Engineer: The target is an HxlR family transcriptional regulator from Streptomyces.

Target sequence: MTRERAQDPNVCGVTAAIAVIDGKWKTVLLWVLESGPHRPAELRRRLPGLSEKVLTQALREMETDGLVHREVHDVLPLKTVYSLTDFGRELSEALAPLSDWGHRRLEKMAAP

Starting minibinder: SSALERRARALRKAYLFIYDYVRAAAEDGVDVSRDDLEEVIKVAYRMYIGADDDDDDDDELFATDEYREFRRDMFDFIRRVRAELA

Here is the predicted structure of the unmutated complex.
Amino acid sequence: MTRERAQDPNVCGVTAAIAVIDGKWKTVLLWVLESGPHRPAELRRRLPGLSEKVLTQALREMETDGLVHREVHDVLPLKTVYSLTDFGRELSEALAPLSDWGHRRLEKMAAP
Amino acid sequence: SSALERRARALRKAYLFIYDYVRAAAEDGVDVSRDDLEEVIKVAYRMYIGADDDDDDDDELFATDEYREFRRDMFDFIRRVRAELA
């Protein structure tokens, strides 16, 4: 059931898109990476509370889903840099109308 | 006016970024200090004003009244989100 929802090309496109951002830190990382490439240490500095283990797992999953590109520089010490792929930027743009809808819901929370 | 709509969308995106962060930190059981929250608010502010990817150091950006009002609004919002998530 869950596997067919995520892996079956006949599953609703919305469900497929939700599956690739299904993870509490993935949308946060998507937003930060829109500003440009980041080393893992920079991501953790900008997102206090995000542990190295959680970050590494999220970035690996996003790489597997084609949303981020991992580049390793052959300079000691080795530097790893993550950036959005073109596909990842397309997802970010596709989320804009959903973000607008979500904000209208959040306006009720922000009202005094 | 198209410029007003773009500005409003940018602000809404900044609020959603802050909401997503606060929810993720709360779900991980992380106690985030006020100084750490301000670092996140600065990330949101850069998104809001459309600052370029070069973010080495922009002390002038965060010394403005515009930023102080944004920060105050975001701290107020964070308080409300935390209360709802509790």

Analyst: Nothing here is measured; all structures and effects on binding are model predictions.

Engineer: Does Val81Lys in the binder weaken or strengthen its association with the target?

Analyst: Neither, in the prediction. Valine in helix 4 only grazes the target's Met109, and lysine only grazes its Leu106 and Ala110, so little seems at stake. The starting design remains the current lead.

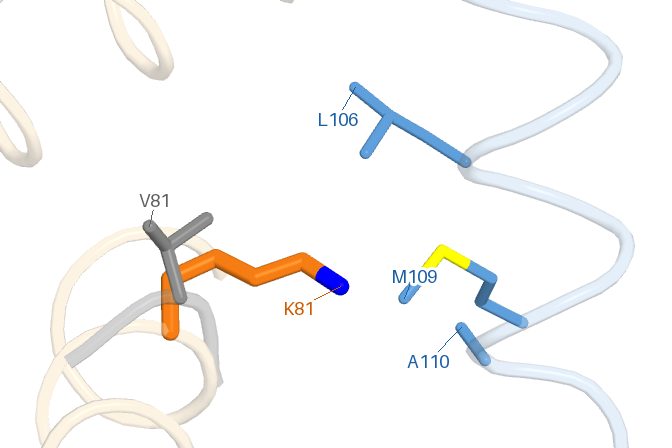
Val81Lys near target Leu106, Met109 and Ala110, with the old side chain gray, the new one orange and target residues blue. The close-ups each come from a single predicted structure, whose polar contacts are dashed; the discussion ignores those that don't recur across predictions.

Engineer: Does Arg12Phe make the binder bind better?

Analyst: No, predicted binding is far worse. Arg12 in helix 1 forms a salt bridge with the target's Asp100 and leans on its His103. Phenylalanine touches both but cannot pair with the charge, and a bulky nonpolar ring may sit poorly against a carboxylate.

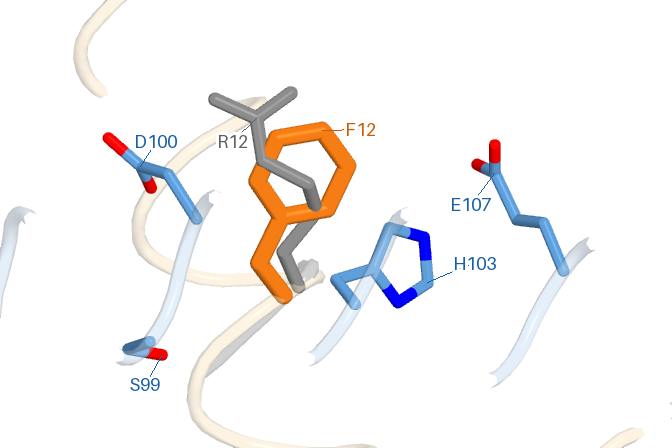
Arg12Phe with target Asp100 and His103.

Engineer: Does Val32Lys make this a better binder?

Analyst: No, a much worse one by prediction. This loop valine has no steady target contact. Lysine brushes the target's Pro48, and binder Asp28 stops resting against target Lys24. Those small shifts hardly explain so large a drop.

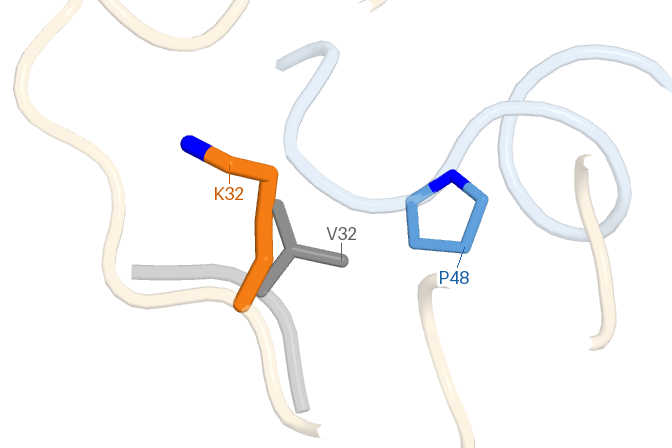
Val32Lys with target Pro48.

Engineer: If I introduce Tyr15Arg/Val43Leu, does binding go down?

Analyst: No, it is expected to hold steady. Arginine in helix 1 keeps tyrosine's contact with the target's His103 and adds a salt bridge to its Glu107. Leucine in helix 2 lies against target Arg46, as valine does. The pair brings no net gain and is not kept.

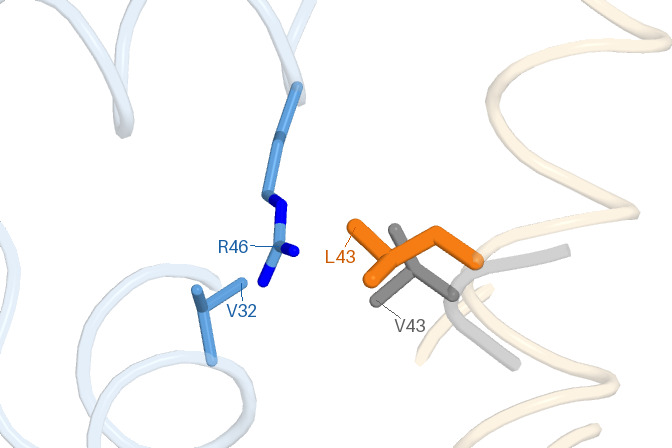
Val43Leu with target Val32 and Arg46.

Engineer: Does binding survive Asp28Gly/Asp36Phe intact?

Analyst: No, it weakens severely in the model, which cannot place this variant reliably on the target. Asp28 in helix 1 normally makes a salt bridge to target Lys24 and a hydrogen bond to Trp25, while Asp36 in helix 2 touches target Pro48. Glycine has no side chain for those bonds, but either substitution could be responsible.

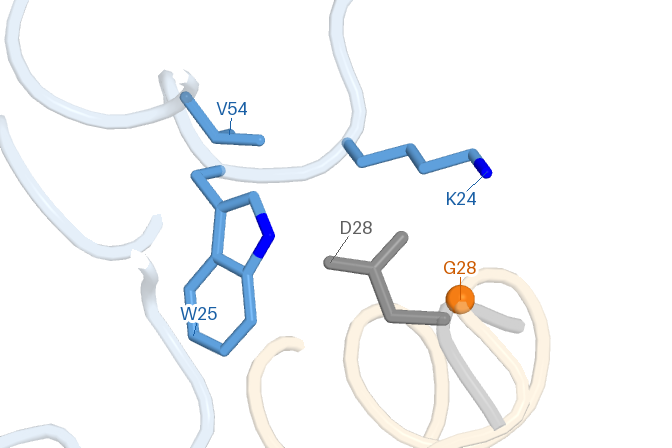
Asp28Gly with target Lys24, Trp25 and Val54.

Engineer: Does Val30Ala/Asp52Pro undermine what the current lead does well?

Analyst: No, it is predicted to build on it, and this variant becomes the current lead. Both positions are in loops. Alanine keeps valine's contact with target Gly49, and neither residue at 52 steadily touches the target. Binder Asp20 also gains contact with target Trp31. Proline might stiffen its loop, but the contacts offer no clear explanation, and neither substitution can be credited alone.

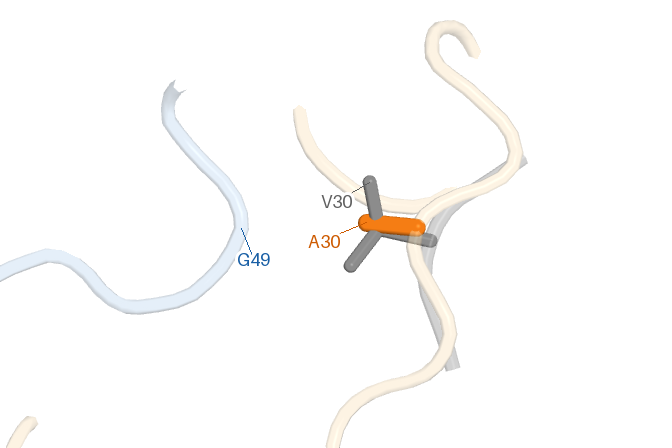
Val30Ala with target Gly49.

Engineer: Does Asp54Gly weaken or strengthen the association?

Analyst: The model suggests neither. This loop aspartate has no lasting target contact, and glycine just skims the target's Arg46. Binder Asp55 loses its salt bridge to that arginine at no evident cost. The current lead stands.

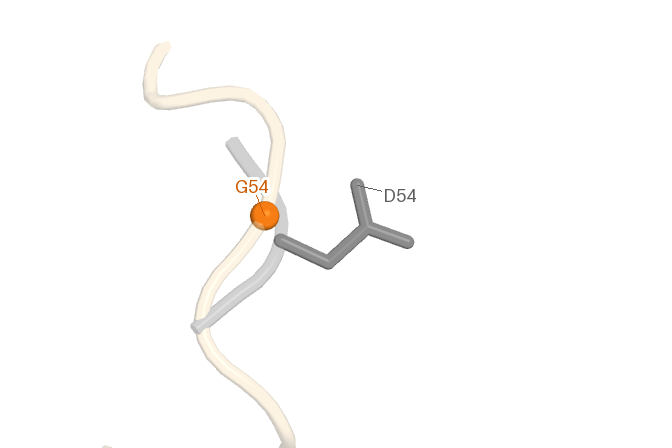
Asp54Gly, with no target residue close enough to be drawn.

Engineer: Does Asp53Ala improve binding?

Analyst: No, computed binding stays about the same. From its loop, Asp53 hydrogen-bonds to the target's Ser35 and His38 and forms a salt bridge with its Arg46. Alanine retains only a touch on Ser35. These polar bonds may gain little over bonds to water. Asp53 stays.

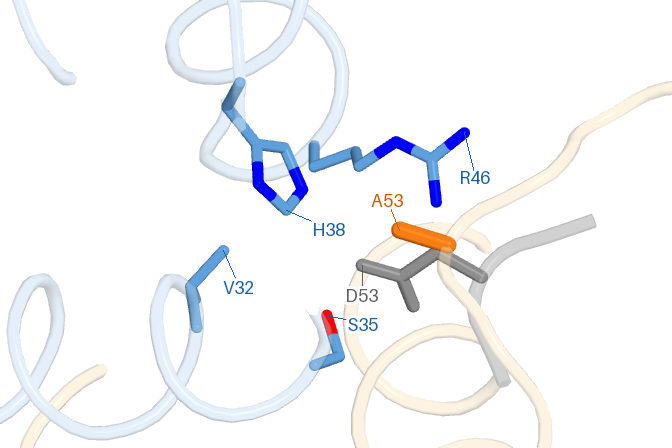
Asp53Ala with target Ser35, His38 and Arg46.

Engineer: Does Tyr19Gln make a better binder?

Analyst: No, it is predicted to be no different. The helix 1 tyrosine rests on the target's Leu106 and Met109, whereas glutamine makes no steady contact. The binder's helix 4 loses contacts in that region too, so the patch appears to contribute little. The current lead is unchanged.

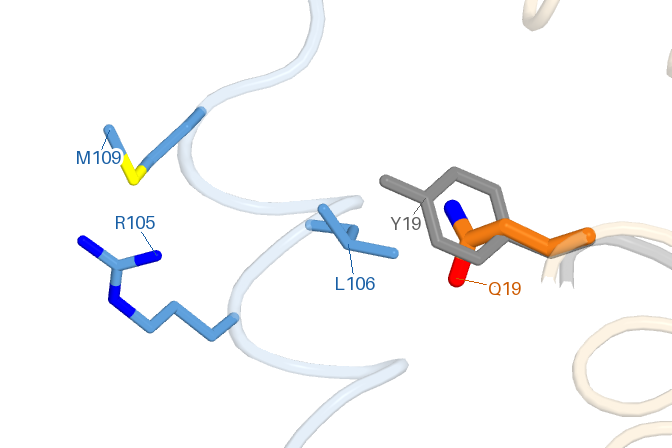
Tyr19Gln with target Arg105, Leu106 and Met109.

Engineer: If I introduce Phe17Arg, does binding go down?

Analyst: Yes, it drops in the prediction. Phe17 in helix 1 nestles among the target's Val28, Trp31, Val32 and Leu47. Arginine keeps only Trp31 and gains a salt bridge to target Glu34, while binder Lys13, Leu16 and Asp20 all lose contact with Trp31. A charge pair apparently cannot replace a ring covering this hydrophobic patch.

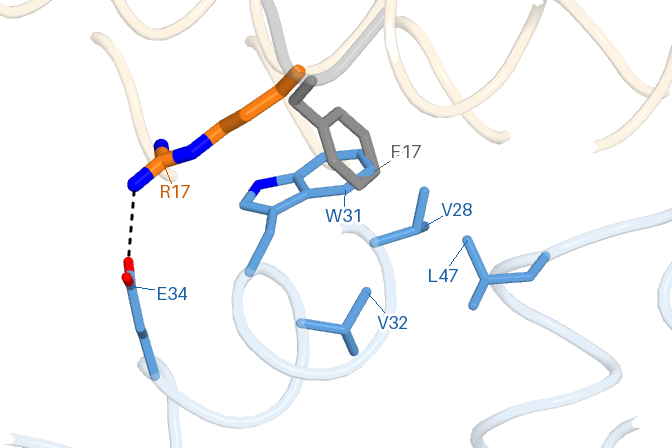
Phe17Arg with target Val28, Trp31, Val32, Glu34 and Leu47.

Engineer: Does binding survive Arg12Ala intact?

Analyst: Yes, the model has it intact, though not improved, so arginine stays. Alanine still touches the target's His103 but gives up the salt bridge to its Asp100. That bridge therefore looks dispensable, and the trouble with phenylalanine here is more likely the ring itself.

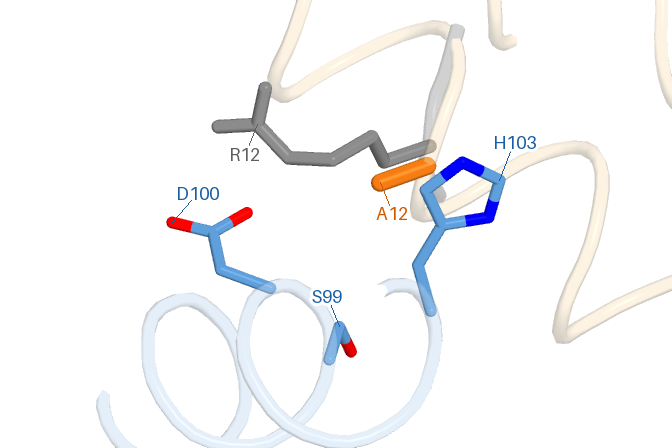
Arg12Ala with target Ser99, Asp100 and His103.

Engineer: Does Asp54Trp/Glu84Asp undermine the current lead's strengths?

Analyst: No, it is predicted to keep pace, without displacing it. Unlike the loop aspartate, tryptophan reaches the target's Ser35, His38 and Arg46, but binder Asp53 loses its hydrogen bonds there. In helix 4, the shorter Asp84 gives up glutamate's contacts with target Arg105 and Met109. Gains and losses may cancel, or all may be minor.

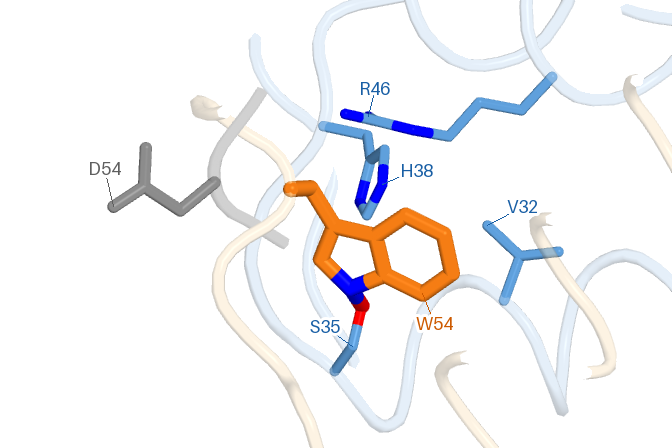
Asp54Trp with target Ser35, His38 and Arg46.

Engineer: Does Leu16Asp weaken or strengthen the association?

Analyst: It strengthens the modelled association, and this variant becomes the current lead. Leucine in helix 1 lies against the target's Trp31 and Ser99. Aspartate keeps the Trp31 contact and hydrogen-bonds to target Ser99 and His103, which probably prefer a polar partner. The gain comes even though binder Tyr15 lets go of His103, and binder Tyr19 and Phe77 leave target Leu106.

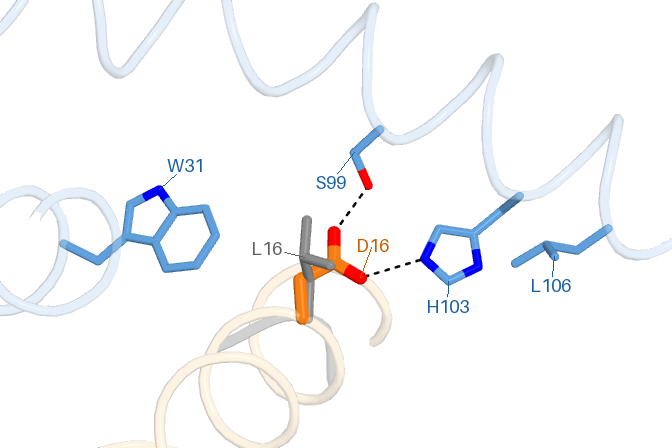
Leu16Asp with target Trp31, Ser99 and His103.

Engineer: Does Val40Glu make it bind better?

Analyst: No, it is expected to bind far worse. Val40 in helix 2 sits against the target's Pro48. Glutamate touches both Pro48 and Leu47, while binder Val43 loses contact with target Arg46. Pressing a charge against nonpolar side chains likely strips away its water with nothing in return.

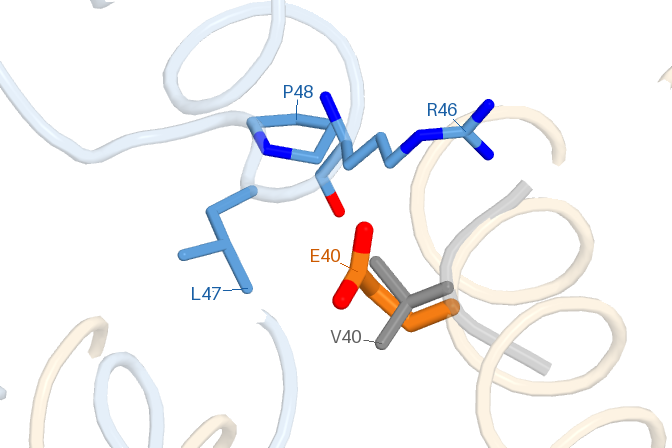
Val40Glu with target Arg46, Leu47 and Pro48.

Engineer: Does Ala24Arg make this a better binder?

Analyst: No, the prediction is a worse one. Ala24 in helix 1 fits against the target's Lys24 and Trp25. Arginine keeps Trp25 and hydrogen-bonds to the backbone of target Asp22, but leaves Lys24. Binder Asp20 also loses its hold on target Thr27 and Trp31. The long, positive side chain may crowd a snug spot beside a like charge.

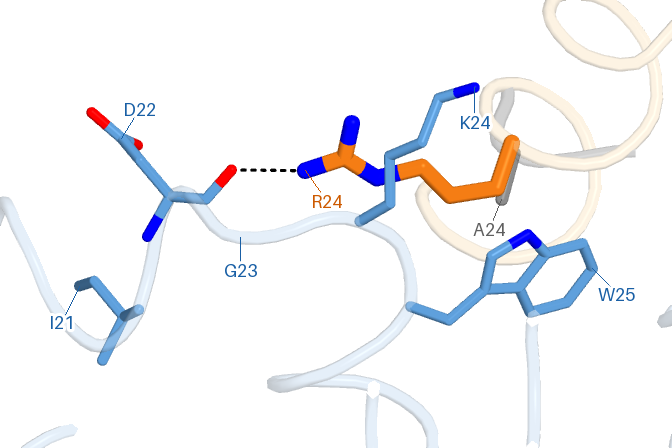
Ala24Arg with target Asp22, Lys24 and Trp25.

Engineer: If I introduce Asp20Leu, does binding go down?

Analyst: No, predicted binding goes up, and the substitution is kept. Asp20 in helix 1 hydrogen-bonds to the target's Thr27 and touches its Trp31. Leucine trades that bond for nonpolar contact with both, and binder Glu27 now meets target Lys24. A hydrocarbon side chain plausibly suits threonine's methyl group and tryptophan's ring better than a charge does.

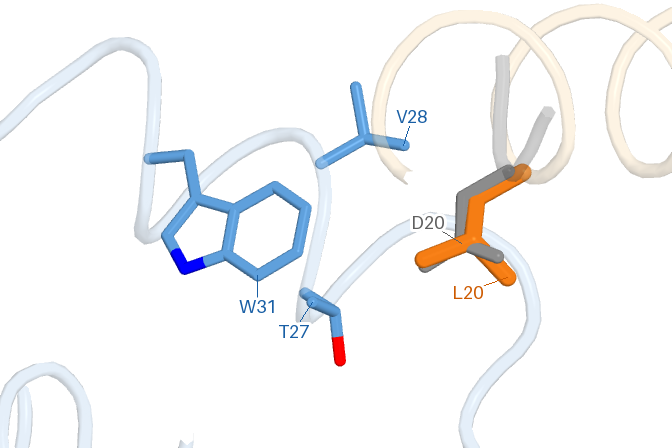
Asp20Leu with target Thr27, Val28 and Trp31.

Engineer: Which design is best overall?

Analyst: The one carrying Leu16Asp/Asp20Leu/Val30Ala/Asp52Pro. It is predicted to bind far better than the starting design, with a confidently modelled interface.

Final sequence: SSALERRARALRKAYDFIYLYVRAAAEDGADVSRDDLEEVIKVAYRMYIGAPDDDDDDDELFATDEYREFRRDMFDFIRRVRAELA

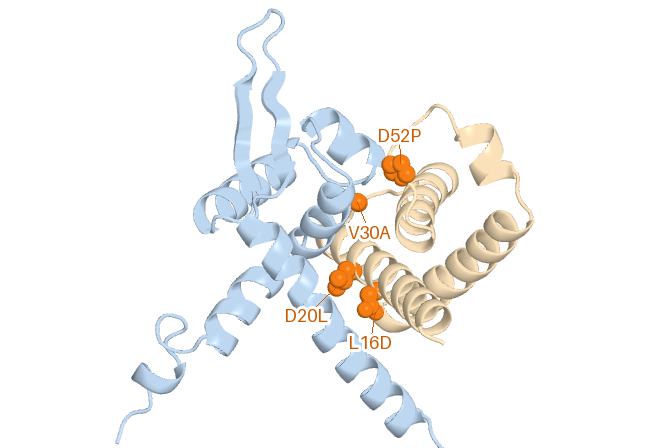
The final complex, with the target pale blue, the binder pale orange and side chains that differ from the start as orange spheres.

Engineer: What does this target want from a binder?

Analyst: The predictions favor an interface carried mainly by binder helix 1, with chemistry matched residue by residue. They favor nonpolar side chains around the target's Trp31, namely Phe17 and Leu20, and a hydrogen-bonding Asp16 facing its Ser99 and His103. Small Ala24 suits target Lys24 and Trp25, and nonpolar Val40 in helix 2 suits target Pro48. Asp28 and Asp36 are worth keeping, and so are Ala30 and Pro52, though each is judged only as part of a pair.

The model gives little weight to contacts from binder positions 19, 53, 54 and 81, or to Arg12's salt bridge. It disfavors phenylalanine at 12, lysine at 32, arginine at 17 or 24, and a charge at 20 or 40 where a nonpolar side chain can meet the target.